Target, a toxin from Acidobacteriota (possibly a single domain of it): MANSYKITEFAVSDLKEIWEYIAEFNSESASRTINELTEKFHLLANNPMLGRTEHDYIIGLRSFPYKKYVIYYFPTENGVEIYRVFHGARNIEDSFEDYFEGLKS

Starting nanobody, numbered sequentially along the chain: QVQLQESGGGLVQPGGSLRLSCAASGSSIKDYIVGWYRQAPGKQREPVAISTSAGTAYYAEPVKGRFTISRDNAQNKVYLQMNSLKPEDTAVYYCWLPDLGFGRSSWGQGTQVTVSS

Structure prediction before any mutation:
Amino acid sequence: MANSYKITEFAVSDLKEIWEYIAEFNSESASRTINELTEKFHLLANNPMLGRTEHDYIIGLRSFPYKKYVIYYFPTENGVEIYRVFHGARNIEDSFEDYFEGLKS
Amino acid sequence: QVQLQESGGGLVQPGGSLRLSCAASGSSIKDYIVGWYRQAPGKQREPVAISTSAGTAYYAEPVKGRFTISRDNAQNKVYLQMNSLKPEDTAVYYCWLPDLGFGRSSWGQGTQVTVSS
Repeated sequence: MANSYKITEFAVSDLKEIWEYIAEFNSESASRTINELTEKFHLLANNPMLGRTEHDYIIGLRSFPYKKYVIYYFPTENGVEIYRVFHGARNIEDSFEDYFEGLKS
Repeated sequence: QVQLQESGGGLVQPGGSLRLSCAASGSSIKDYIVGWYRQAPGKQREPVAISTSAGTAYYAEPVKGRFTISRDNAQNKVYLQMNSLKPEDTAVYYCWLPDLGFGRSSWGQGTQVTVSS
């Protein structure tokens, strides 16, 4: 029986932004990229521990790189929850800045 | 923009229990990761527990098996049930919603928990 994934509204918004960026150049490539990322969500759902642990950011968080992207997710009892999908050139520390500021206070 | 207010702290004897509440307003918490952090005197703020939007919970090792995070999305609240309390659990406890990549994290004002031996 295959496990499943749940995708957050944050990750849906991330995928929309990825699609829109690529689609300005080629809509077929944009759709293919989203399909490839979704196939990785299925892979992670069946292999929840495949990604690298990221507990320094948030306990329980894992990451899995794919091409220019990094998939951030949490293992669940029956698969995974896809939390964010960032473009790899994006500075991840800037994205967590408020979180890290809270930890230092 | 989400605003948070913690309650339920107090003085308790070792071995006792407390239930902390966090009331959120301004937006629904249903799609957020929610968490509890604590800060003891002279120490840095440290994670205690988080709940993913799907309700999966993760705990820091010192509290595993003793604390339970839960959420009530309909009432827009987060809870931390703290059992078998120890003097080491003495801290200000903060409710927290991280916002990875799109905005600012939200923090509450904190509620004091004191476990007096």

All structures and binding outcomes described here are computational predictions, not measurements.

## Design 1: I50L and L100I

With I50L in CDR2 and L100I in CDR3, the nanobody ranks about the same as the starting sequence. Leu50 lies against target Ile59 and Phe74 just as isoleucine does, suggesting that this hydrophobic patch accepts either isomer. The original Leu100 contacts target Tyr83 and makes a backbone hydrogen bond to Arg84, whereas Ile100 only grazes target Phe10. Binder Arg104 also loses its hold on target Asp98. The contacts do not explain why these losses cost so little. The starting nanobody remains the parent sequence, the best so far and the base for further substitutions.

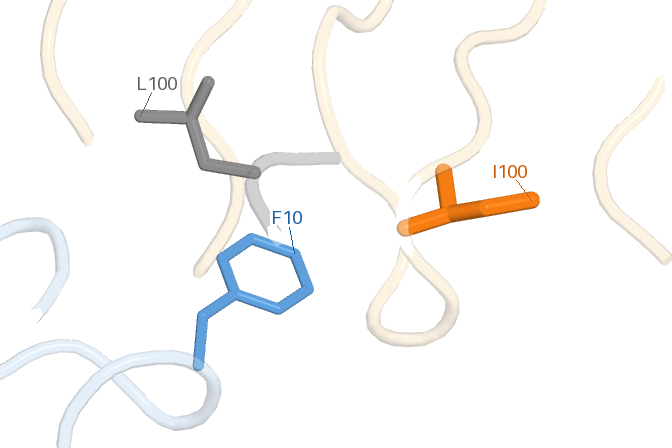
L100I near target Phe10, with the old binder overlaid on the new pose, the old side chain in gray, the new one in orange and the target residue in blue. Only one of the repeated predictions is pictured each time, with dashes for its possible hydrogen bonds; a bond that most other predictions lack is treated as absent in the text.

## Design 2: Y58G

The CDR2 substitution Y58G is predicted to impair binding. Tyr58 rests on target Ile59, Gly60 and Phe74 and hydrogen bonds to the backbone of Pro75. With glycine, the nanobody cannot be placed reliably on the target, so its new contacts are unknown. Removing the side chain probably sacrifices both the packing and the hydrogen bond, and may loosen the binder's backbone. Tyr58 is kept.

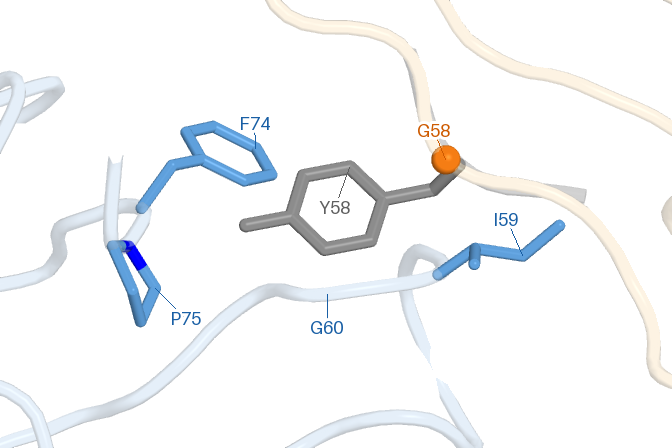
Y58G with target Ile59, Gly60, Phe74 and Pro75.

## Design 3: G101A and F102R

Together, G101A and F102R in CDR3 are predicted to be harmless, though they bring no gain. Like the glycine it replaces, Ala101 makes only glancing contact with target Arg84, Phe86 and Arg90. Phe102 leans on target Phe10 and Arg84, while Arg102 finds no lasting partner. The hydrogen bonds from binder Tyr37 to target Tyr99 and from binder Leu100 to target Arg84 also disappear. In this pose, the phenylalanine appears to contribute little. The parent sequence is unchanged.

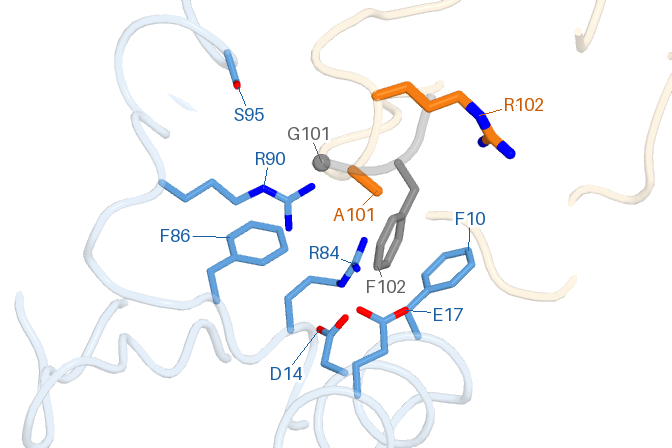
G101A and F102R with target residues including Phe10, Arg84, Phe86, Arg90 and Ser95.

## Design 4: A54L

Predicted affinity is higher with A54L in CDR2. Ala54 offers only a backbone hydrogen bond to target Glu81, but leucine reaches across Lys6, Thr8 and Glu81. Although these target residues are polar, their side chains contain nonpolar carbons, and covering them is a plausible source of the gain. Nearby, binder Thr52 settles against target Glu81, and binder Asp31 meets Phe10 and no longer has a close like-charge approach to Glu9. Binder Tyr37 and Phe102 lose contact with target Leu103 and Phe10, respectively. A54L is carried into the parent sequence.

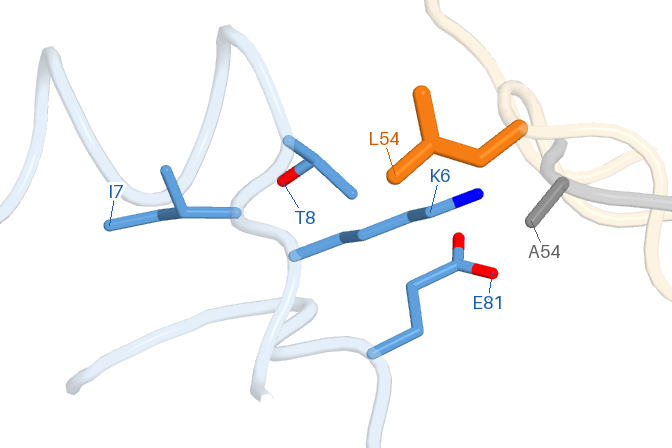
A54L with target Lys6, Ile7, Thr8 and Glu81.

## Design 5: Y58H

Adding Y58H gives a design that ranks better than the parent sequence. Histidine preserves the tyrosine's contacts with target Ile59, Gly60 and Phe74 and its hydrogen bond to the Pro75 backbone, and it also presses against Pro75 itself. The nanobody shifts, so that its Leu54 gains a backbone hydrogen bond to target Lys6 and contact with Ile7, and its Pro98 meets target Tyr99. Binder Asp31 draws away from target Glu9 and Phe10. A shorter side chain making the same hydrogen bond may let CDR2 sit more snugly. Y58H joins A54L in the parent sequence.

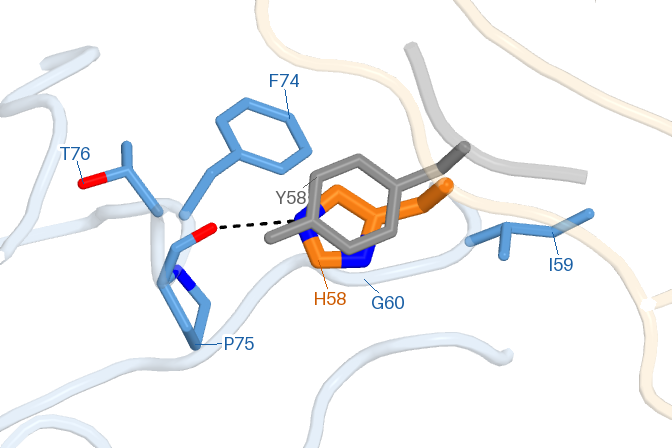
Y58H with target Ile59, Gly60, Phe74, Pro75 and Thr76.

## Design 6: L54E

L54E ranks far worse than the parent sequence. Leu54 covers target Lys6, Ile7, Thr8 and Glu81 and forms a backbone hydrogen bond to Lys6. Glutamate gives up all of this and, in an altered pose, touches and hydrogen bonds to target Thr76. Binder Thr52 loses its hydrogen bond and packing with target Glu81, and a new salt bridge from binder Asp31 to target Lys6 does not make up the difference. The likely causes are the loss of nonpolar surface and repulsion between the new carboxylate and Glu81. Leu54 is retained.

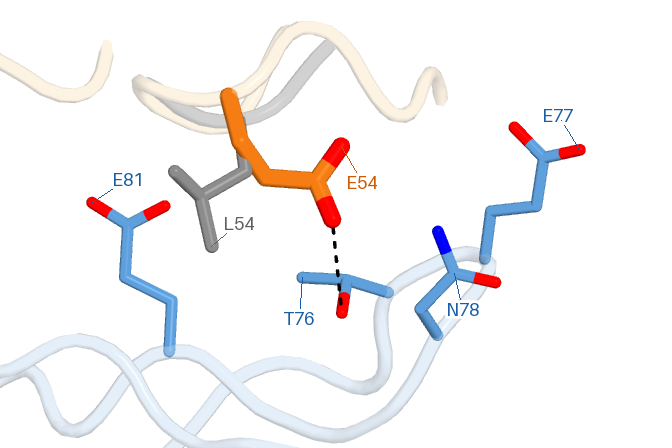
L54E with target Thr76, Glu77, Asn78 and Glu81, the old binder overlaid on the new pose.

## Design 7: S53I and G101D

The combination of S53I in CDR2 and G101D in CDR3 is predicted to improve binding. Ser53 scarcely reaches target Thr8 and Glu81, whereas Ile53 fits against Thr8 and the aromatic residues Phe10 and Tyr83. Gly101 only brushes target Asp98, whereas Asp101 forms salt bridges with Arg84 and Arg90. Each substitution thus gives a nearly idle position chemistry that matches its surroundings, although this design alone cannot divide the credit between them.

The pose moves as well. Among other changes, binder Trp96 gains contact with target Ile58 as binder Ile50 loses it, and binder Asp31 takes over from Tyr32 against target Phe10. Both substitutions enter the parent sequence.

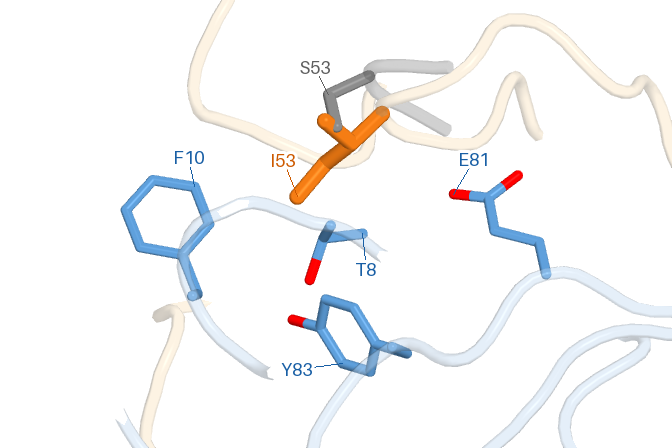
S53I with target Thr8, Phe10, Glu81 and Tyr83.

## Design 8: D101W

D101W is predicted to be harmful. The salt bridges to target Arg84 and Arg90 vanish, and the large indole merely skims Ser95 and Tyr99. Binder Leu100 loses its contact with target Phe10 and its backbone hydrogen bond to Arg84, and binder Trp96 parts from target Ile58. Bulk appears to be a poor replacement for charge pairing here, and Asp101 stays.

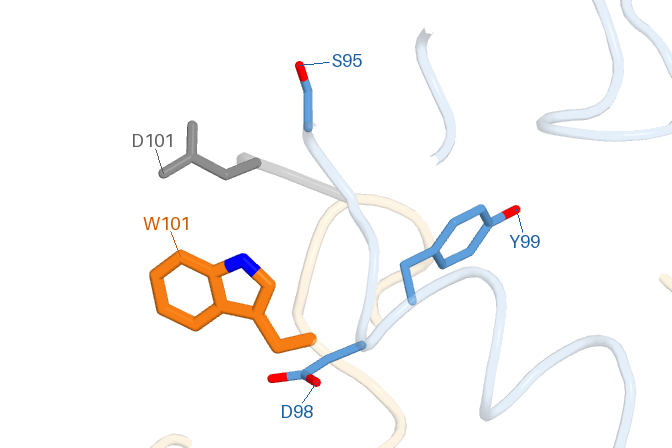
D101W with target Ser95, Asp98 and Tyr99, the old binder overlaid on the new pose.

## Design 9: D101R

With the charge reversal D101R, predicted affinity is lower. Arginine cannot form the aspartate's salt bridges with target Arg84 and Arg90 and is probably repelled by them, making only marginal contact with Phe10, Arg84 and Ser95. Its neighbour in the binder, Phe102, comes away from target Tyr72, Tyr83 and Phe86. Added contacts from binder Ile50 and His58 to target Ile58 and Ile59 do not compensate, and the substitution is dropped.

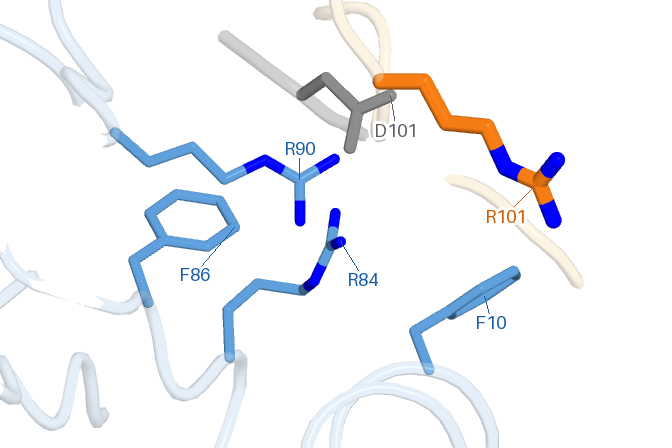
D101R with target Phe10, Arg84, Phe86 and Arg90.

## Design 10: L100P and S105E

A design carrying L100P and S105E, both in CDR3, ranks about level with the parent sequence. Proline keeps the leucine's contact with target Phe10 and the backbone hydrogen bond to Arg84, which suggests that the full leucine side chain is dispensable. Ser105 lies against target Tyr99, but Glu105 has no consistent contact with the target. Binder Ile50 picks up target Ile58. Neither substitution is carried forward.

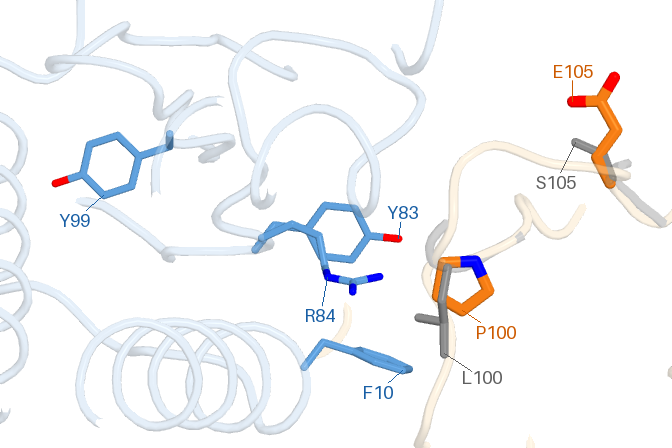
L100P and S105E with target Phe10, Tyr83, Arg84 and Tyr99.

## Design 11: S105E

On its own, S105E is predicted to impair binding. Glutamate touches target Tyr99 as serine does, but the surrounding packing changes. Binder Ile33, Trp96 and Pro98 all leave target Ile58, with Trp96 gaining target Leu103 and Pro98 gaining Tyr99. Uncovering Ile58 may account for the decline. Comparison with design 10 suggests that Pro100 offsets the cost of Glu105, perhaps by restraining the loop. Ser105 is kept.

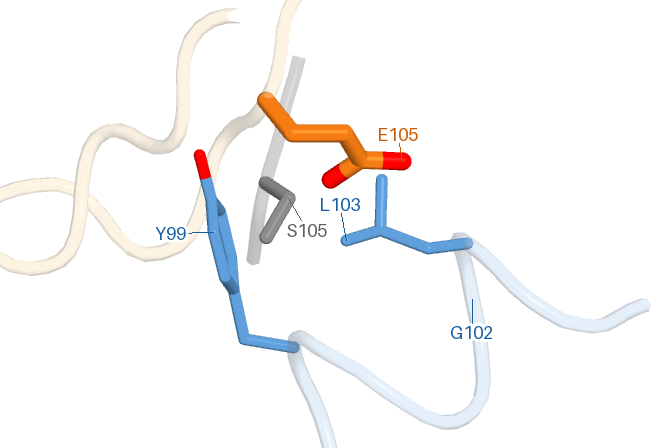
S105E with target Tyr99, Gly102 and Leu103.

## Design 12: D101F

The D101F design ranks worse than the parent sequence. Phenylalanine finds an aromatic partner in target Phe86 but forfeits the salt bridges to Arg84 and Arg90. Elsewhere, gains such as binder Tyr37 on target Tyr99 come with losses such as binder Leu100 on target Phe10. Since tryptophan, arginine and phenylalanine all fall short of aspartate, its negative charge probably contributes to the gain in design 7. Asp101 again stays.

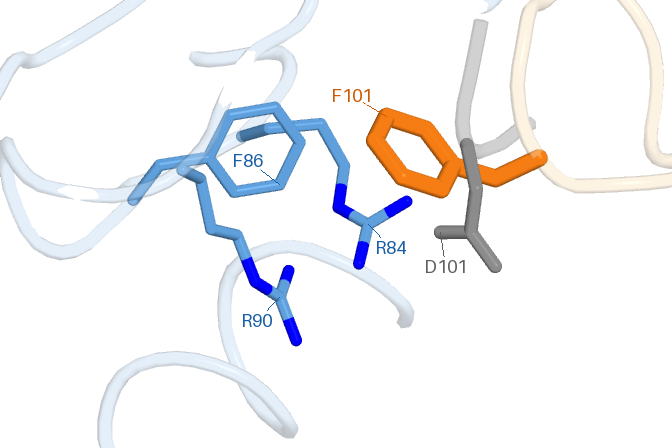
D101F with target Arg84, Phe86 and Arg90.

## Design 13: I33M and F102M

Predicted affinity is far lower when I33M in CDR1 is combined with F102M in CDR3. Met33 keeps the isoleucine's contacts with target Ile58, Phe74 and Tyr83. In the parent sequence, Phe102 now occupies a hydrophobic pocket formed by target Leu61, Tyr72, Tyr83, Phe86, Ile92 and Phe96, and Met102 fails to settle there or anywhere else on the target. Other losses include binder Ile50 on target Phe74 and binder Pro98 on target Ile58. The vacated pocket is the likelier cause, but a cost from I33M cannot be excluded. Neither substitution is kept.

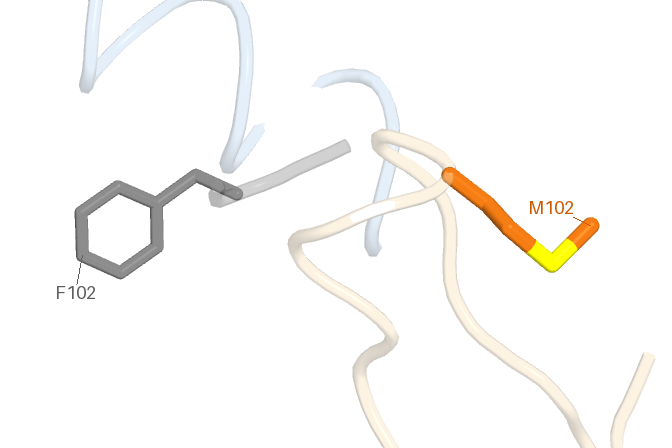
F102M, with the old binder overlaid on the new pose and no target residue near enough to be drawn.

## Design 14: F102D

F102D is predicted to be harmful. Aspartate makes no stable contact with the target, as expected for a short, charged side chain replacing a ring in a nonpolar pocket. The pose changes, binder Ile33 and Pro98 lose target Ile58, and binder Leu100 loses its backbone hydrogen bond to target Arg84. In design 3, by contrast, Phe102 is replaced without apparent cost, but there the ring starts outside the pocket. The value of a residue seems to depend on where the rest of the binder places it. Phe102 is retained.

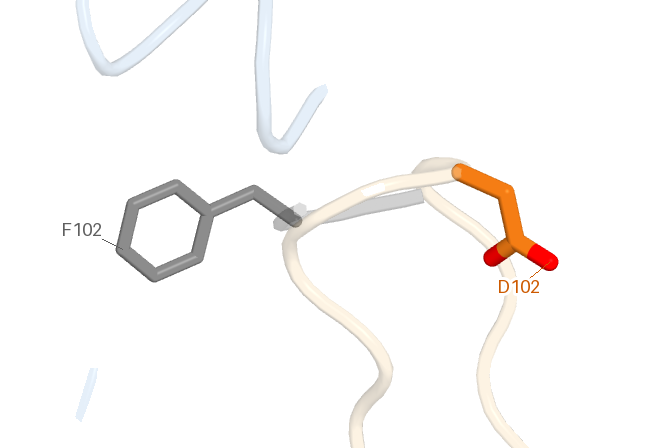
F102D, with the old binder overlaid on the new pose and no target residue close enough to show.

## Design 15: H58Y

The reversion H58Y ranks worse than the parent sequence. Here His58 contacts target Gly60 and Pro75 and hydrogen bonds to the Pro75 backbone. Tyrosine keeps that bond and the Gly60 contact, exchanging packing on Pro75 for Ile59 and Phe74, while binder Thr52 no longer lies against target Glu81. The larger ring may hold CDR2 in a less favorable position, in agreement with design 5. His58 stays.

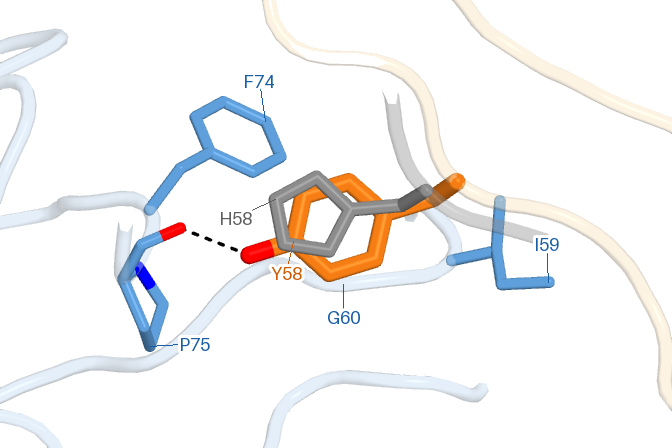
H58Y with target Ile59, Gly60, Phe74 and Pro75.

## Design 16: H58Q

H58Q leaves predicted affinity essentially unchanged. Glutamine gives up the histidine's packing on target Pro75 but keeps the hydrogen bond to its backbone and the contact with Gly60. A medium-sized hydrogen bond donor therefore appears sufficient, with no need for a ring. The substitution is not carried forward.

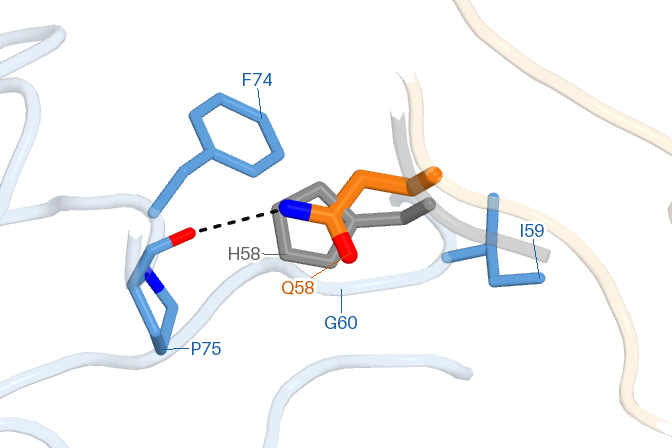
H58Q with target Ile59, Gly60, Phe74 and Pro75.

## The resulting nanobody and the target's preferences

The best overall is design 7, which carries S53I, A54L, Y58H and G101D. It ranks far better than the starting nanobody, and its interface is predicted with confidence.

Final sequence: QVQLQESGGGLVQPGGSLRLSCAASGSSIKDYIVGWYRQAPGKQREPVAISTILGTAHYAEPVKGRFTISRDNAQNKVYLQMNSLKPEDTAVYYCWLPDLDFGRSSWGQGTQVTVSS

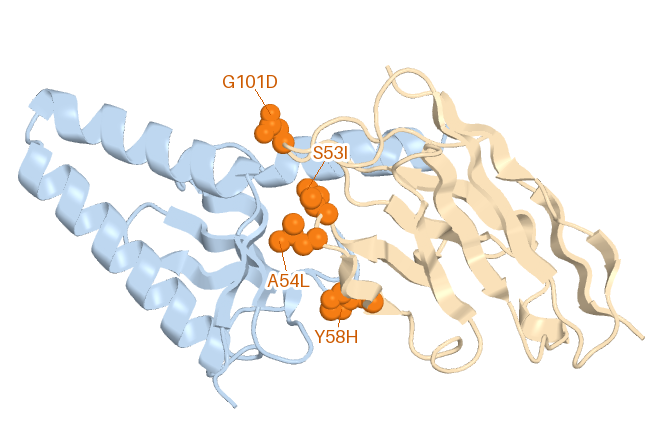
The whole final complex, with the target in pale blue, the binder in pale orange and the side chains introduced by S53I, A54L, Y58H and G101D as orange spheres.

In CDR3, the predictions favor a negative charge next to an aromatic anchor: aspartate at 101 to pair with target Arg84 and Arg90, and phenylalanine at 102 to fill the pocket lined by Leu61, Tyr72, Tyr83, Phe86, Ile92 and Phe96. In CDR2, they favor leucine at 54 over target Lys6, Thr8 and Glu81, and histidine or glutamine at 58 to hydrogen bond to the target's Pro75 backbone. Isoleucine at 53 suits target Phe10 and Tyr83, although its effect is never isolated.

Around these positions, the modelled interface rests on binder Ile33, Ile50, Trp96 and Pro98 covering a hydrophobic surface that includes target Ile58, Ile59 and Phe74, and on a hydrogen bond from binder Thr52 to target Glu81. Binder positions 50 and 100 appear to tolerate the other nonpolar residues tried, though only paired substitutions test this.

The predictions disfavor acidic residues at binder positions 54 and 102, aromatic or positive residues at 101, glycine or tyrosine at 58, the methionine pair at 33 and 102, and glutamate at 105 without Pro100. Of the negative charges introduced, only the one facing the target's arginines is predicted to be helpful.